Student: The target is an HTH merR-type domain-containing protein, with this sequence: MYTIKQVSTLTRLSIDTIRYYEKIGLLPNIKRLPNKHRVFTQADMDRLQMITCMKKANLSLEEVKLYLGIAETSKMTPEMIAGMLQQKEKVKNQMAQLQTVLDFIDEKLAEGTWLKRKV

The starting minibinder is: SNEEKARKLARAAYKVLAAHSEKGKEEIEEIRRMIDRGDDVQEILDALERVGAASDQPPFPRLLFRNIVAAGRQLLRQ

The two are predicted to dock like this:
């Protein structure tokens, strides 16, 4: 669950842009807390990520609404599943490479060898 | 109609492909020409899939592109 400020930070969208997307129907059914503040779910965050990519490619509002409507009501096709699994594996490999760098840094900090010269 | 919707999705997929590819510009331009002259939507989607598979799109635009093409194909199967 996210506040609009958290959404703005995570998506790099302005609060005004997020409000605009809600107003024009790209971001439907945003819940409100008893104090009337908006609350966003992970599904809302995923939707905003897709909208952002589509708008950067200059998709029209009609094209964005068409795709999102299909994505909400359709089961994932085998092609969609395969693409998501492929992307997941690529991200896992990138994380493993970065973890190797982190492990190296941690090892040198623990040893102190970077900061000491042999006499 | 589902064909009209699929044609709109094909155009959307083309836009994602064109915006995020630095290689294959002539192949991508041929797809634009297919769209503009009103070629068969199935043929346009087939061309998008083939050119997209060889494209240099970054991972997230590529995933979005593949999903848009798949959505268009699904509409034509209904």

Tutor: All the structures and binding effects here, however plausible, are computed predictions rather than measurements.

Student: What happens with A to K at position 12 and N to D at position 67?

Tutor: The modelled interface deteriorates sharply, so the starting design remains our reference. There, binder A12 rests against target L59 and E63, and binder N67 against target Y67 and M80. This candidate cannot be placed reliably. Burying new charges may be costly, but neither substitution is isolated.

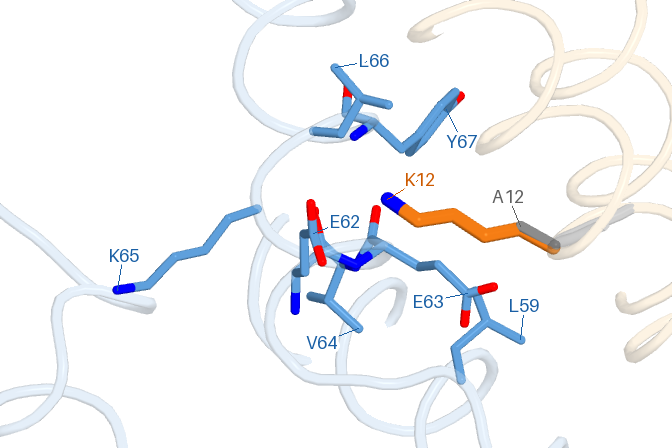
A to K at position 12, overlaid on the earlier pose, with the old side chain gray, the new one orange and target residues including L59 and E63 blue. These views use one predicted model apiece and draw its polar contacts as dashes; the text follows the consensus of the predictions, so the two can differ.

Student: And E to D at position 49?

Tutor: Predicted binding is essentially unchanged, and the reference stays. The shorter acid no longer sits near the like charge of target E79, which gains a salt bridge with binder R77. Those contacts look helpful, so they don't explain the result.

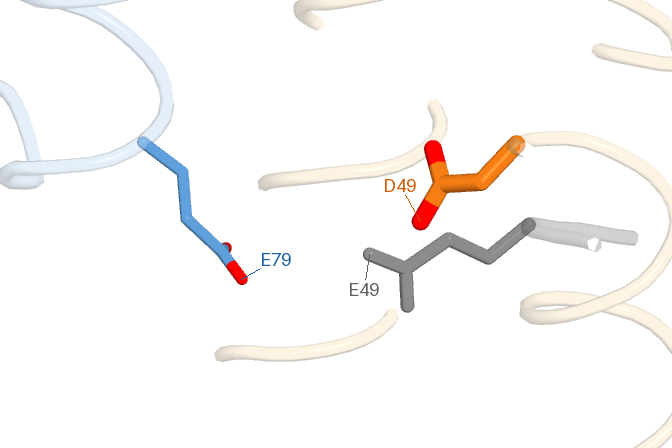
E to D at position 49, with target E79.

Student: What about F to S at position 60 with Q to R at position 74?

Tutor: This is expected to be a much weaker binder. Binder F60 lies against target Q49 and C53, while binder Q74 only grazes target T77. No dependable pose emerges afterward. Losing the aromatic ring is a plausible cause, though arginine could contribute.

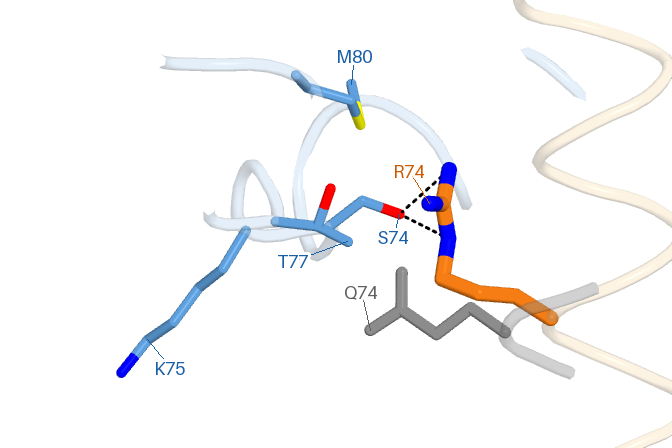
Q to R at position 74, with target S74, K75, T77 and M80.

Student: Suppose we take A to I at position 12 and Q to K at position 74?

Tutor: The modelled interface improves, making this the reference. Binder I12 meets target L59 and E63 as alanine does, but offers more hydrophobic surface, which may help. Binder K74 only brushes target S74, K75 and T77. Elsewhere, binder H20 reaches target C53, and binder K8 loses its salt bridge to target E62.

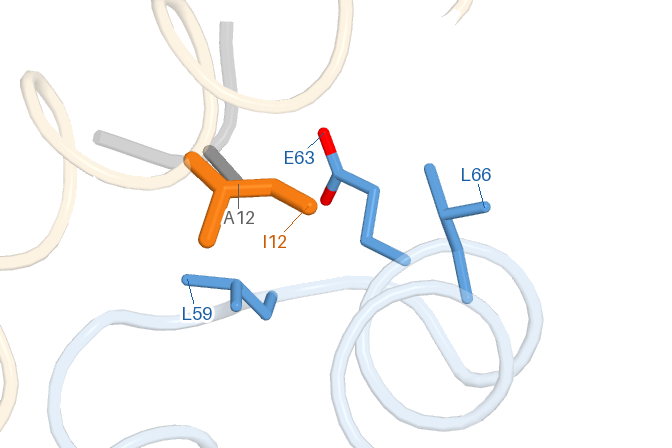
A to I at position 12, with target L59, E63 and L66.

Student: How does N to H at position 67 fare?

Tutor: It is expected to be a stronger binder and is carried forward. The reference's asparagine leans on target M80. Histidine keeps that contact, adds target Y67 and A71, and hydrogen-bonds to that tyrosine. A polar ring probably suits this spot because it can both pack and hydrogen-bond.

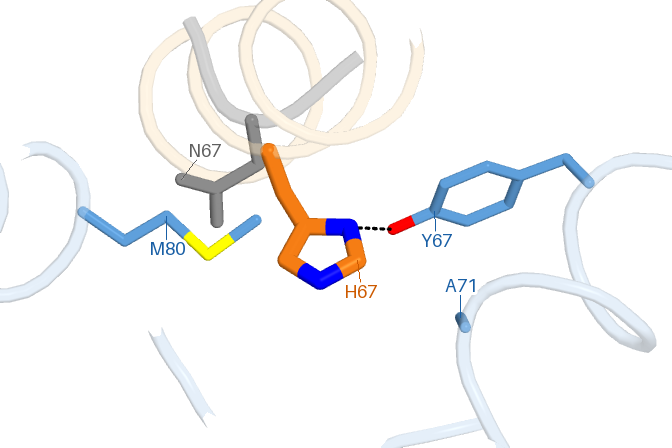
N to H at position 67, with target Y67, A71 and M80.

Student: What comes of K to D at position 5 plus A to L at position 71?

Tutor: The modelled interface improves, and both substitutions join the reference. Where alanine scarcely reaches target I70 and M80, binder L71 nestles among target Y67, I70, A71 and M80. Binder D5 only skims target L66 and I70. Filling that hydrophobic hollow seems the likelier cause, although the two changes come together.

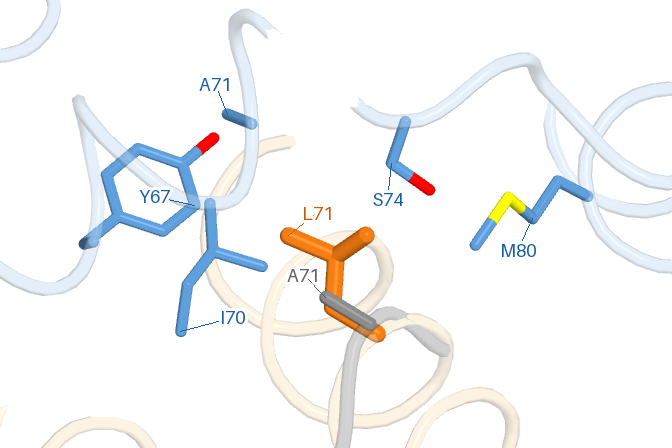
A to L at position 71, with target Y67, I70, A71 and M80.

Student: And V to I at position 16 with L to G at position 71?

Tutor: A far weaker binder is expected, so neither is kept. Binder I16 gains contact with target M54, but glycine retains just a faint touch on target M80 from all of leucine's packing. It probably empties the hollow and may also loosen the binder's fourth helix.

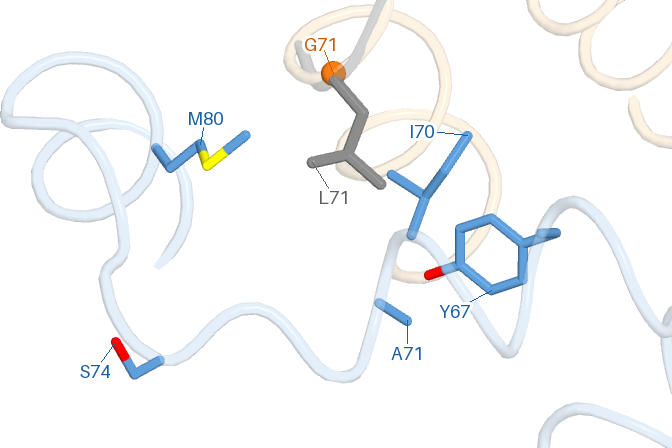
L to G at position 71, with target Y67, I70, A71 and M80.

Student: What about I to L at position 12, F to D at position 60 and L to S at position 71?

Tutor: The modelled interface deteriorates severely. The candidate has no trustworthy pose, so its contacts are unknown. In the reference, binder F60 covers target Q49, M50 and C53, and binder L71 fills the hollow. Small polar replacements plausibly undermine both patches, while the effect at position 12 cannot be separated.

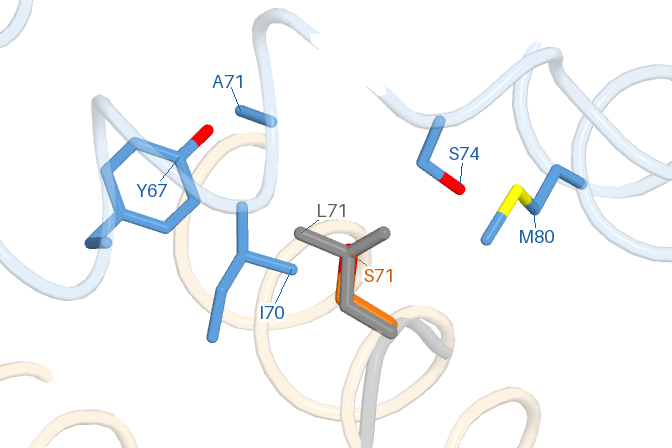
L to S at position 71, overlaid on the earlier pose, with target Y67, I70, A71 and M80.

Student: What does A to E at position 53 do?

Tutor: The modelled interface holds level, and the reference stands. Alanine has no lasting target contact, whereas glutamate forms a salt bridge with target K90. Such pairs often gain little, since both charges are already well served by water.

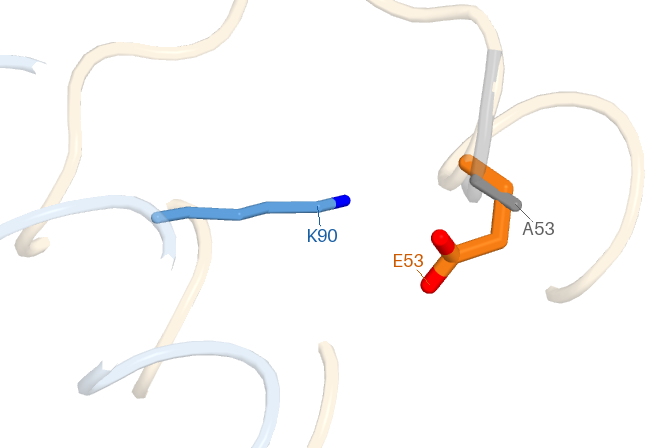
A to E at position 53, with target K90.

Student: And L to W at position 71?

Tutor: That candidate is expected to be a much weaker binder. Tryptophan still meets target I70 and M80, but trades target Y67 and A71 for S74 and K75. Binder K74 also loses its hydrogen bonds to that latter pair. The ring appears too bulky to sit where leucine does.

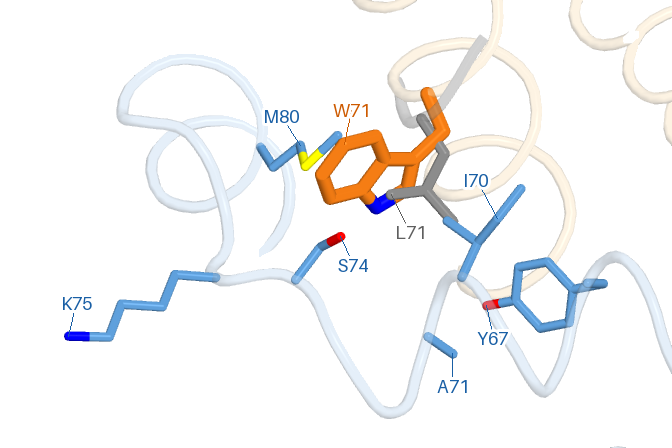
L to W at position 71, with target Y67, I70, A71, S74, K75 and M80.

Student: How about V to I at position 16, H to F at position 20 and R to S at position 66?

Tutor: The modelled interface improves, and all three enter the reference. Binder I16 settles against target L59, which valine hardly reaches. Binder F20 keeps histidine's contact with target C53 and adds K56, while binder S66 largely lets go of target Q87. Extra nonpolar packing from the first helix may be responsible, but no single substitution can take the credit.

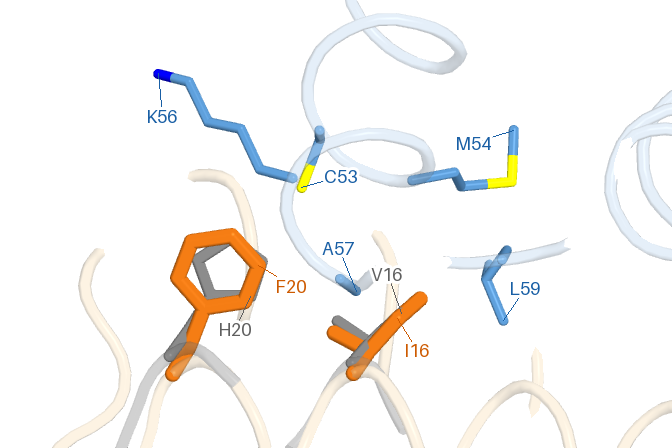
H to F at position 20 and V to I at position 16, with target C53, K56 and L59.

Student: What follows from F to N at position 60 and R to F at position 77?

Tutor: This is expected to be a weaker binder and is set aside. Asparagine only grazes target Q49 and C53, where the ring packs against both and M50. Binder F77 gives up arginine's salt bridge to target E79 and finds no steady partner. Either loss could matter.

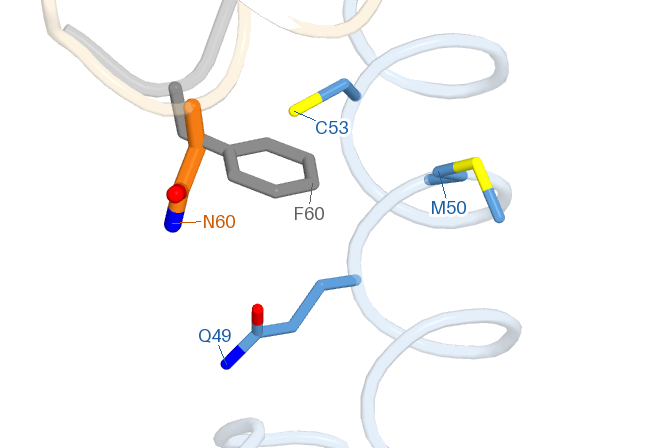
F to N at position 60, with target Q49, M50 and C53.

Student: And K to Q at position 74?

Tutor: Predicted binding is about the same, so lysine stays. Glutamine loses the hydrogen bonds to target S74 and the K75 backbone, and only brushes target T77. Those bonds seem dispensable, which suggests that binder I12 matters more in the earlier pairing with K74.

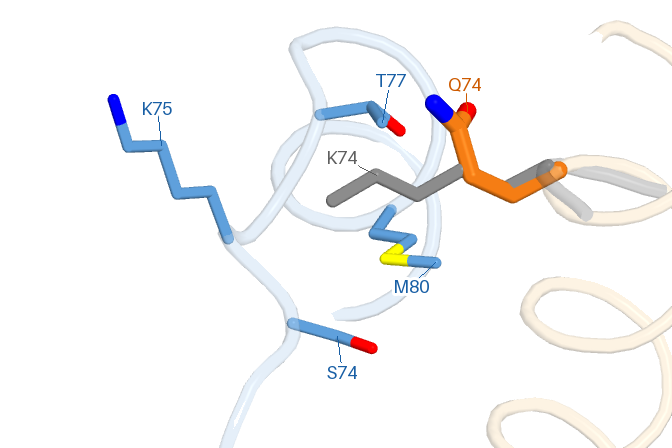
K to Q at position 74, with target S74, K75, T77 and M80.

Student: What about R to E at position 11?

Tutor: The modelled interface is much as before, and the reference is retained. Arginine has only slight contact with target E63. Glutamate brings a like charge close to it without evident cost, perhaps because water screens the pair.

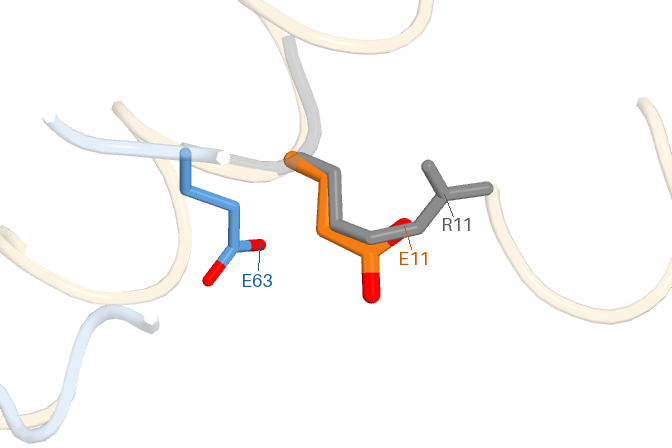
R to E at position 11, with target E63.

Student: Suppose we combine K to I at position 8, A to L at position 19 and F to I at position 60?

Tutor: The modelled interface deteriorates greatly. Binder I8 still meets target L66, and binder L19 adds target K56 to A57. Binder I60, however, keeps only target Q49, losing M50 and C53. Hydrophobicity alone may not replace the ring's shape and reach, though the other substitutions could share the blame.

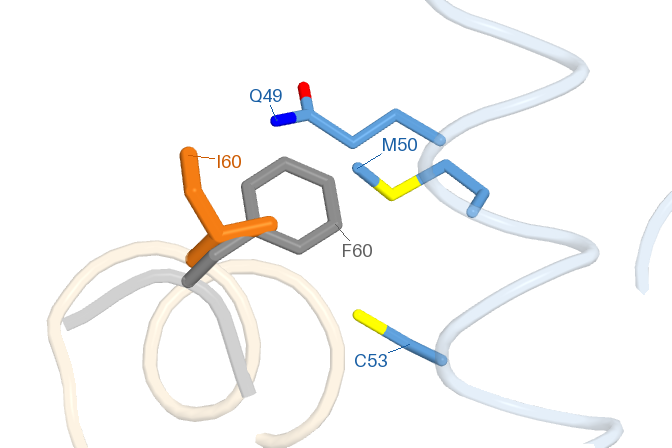
F to I at position 60, with target Q49, M50 and C53.

Student: How does D to M at position 5 turn out?

Tutor: Expected binding hardly moves, so aspartate remains. It rests against target I70, which methionine only skims. This position seems to offer little to a longer nonpolar side chain.

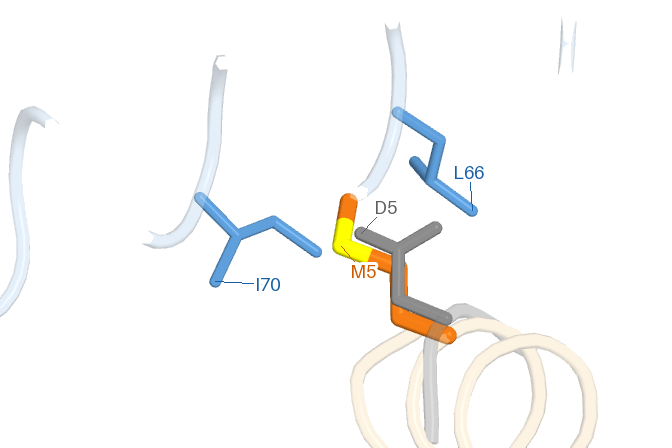
D to M at position 5, with target L66 and I70.

Student: And R to Q at position 62, L to N at position 64 and I to A at position 68?

Tutor: A much weaker binder is expected. Binder Q62 keeps target Q87 and removes a like charge near target K90, and binder A68 still meets target Y67. Binder N64 hydrogen-bonds to target Q49 but loses leucine's contacts with target M50 and Y67, while binder F60 slips off target M50 and C53. A polar amide may disrupt this hydrophobic cluster, though it isn't tested alone.

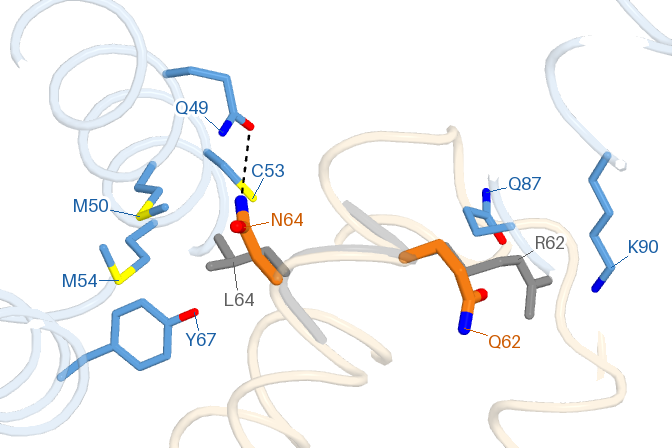
L to N at position 64 and R to Q at position 62, with target Q49, M50, C53, Y67, Q87 and K90.

Student: What about P to L at position 61, L to M at position 64 and L to V at position 71?

Tutor: The modelled interface deteriorates markedly. Binder L61 keeps proline's contact with target C53. Binder M64 trades target Y67 for M54, and binder V71 holds target I70 and M80 but misses Y67 and A71. Binder L9 loses target Y67 too, so poorer packing around that tyrosine may explain the combined result.

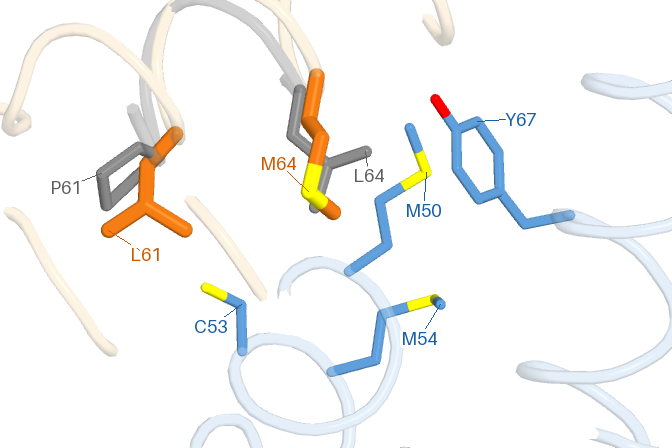
L to M at position 64 and P to L at position 61, with target M50, C53, M54 and Y67.

Student: Which design is best overall?

Tutor: The standing reference, which carries D5, I12, I16, F20, S66, H67, L71 and K74, and is expected to be a much stronger binder than the start. Its sequence is: SNEEDARKLARIAYKILAAFSEKGKEEIEEIRRMIDRGDDVQEILDALERVGAASDQPPFPRLLFSHIVALGRKLLRQ

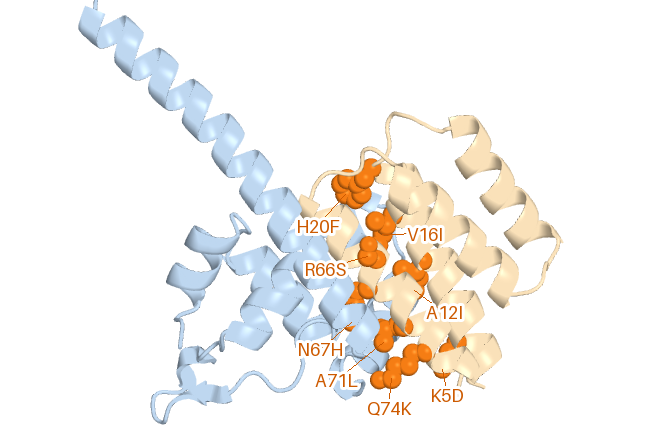
The whole final complex, with the target pale blue, the binder pale orange and side chains that differ from the start as orange spheres.

Student: So what does this target want from a binder?

Tutor: The predictions favor well-fitted hydrophobic packing from the first and fourth helices. That means leucine at binder position 71 among target Y67, I70, A71 and M80, phenylalanine at 60 and leucine at 64 over target M50 and C53, and histidine at 67 hydrogen-bonding to target Y67. Binder I12 and I16 against target L59, and binder F20 against target C53 and K56, appear to add support, though that evidence comes from combined substitutions.

They disfavor tryptophan at 71, and every combination that shrinks that leucine or replaces binder F60 or L64 also fares worse. Adjusting peripheral charges or hydrogen bonds at binder positions 5, 11, 49, 53 and 74 makes little predicted difference.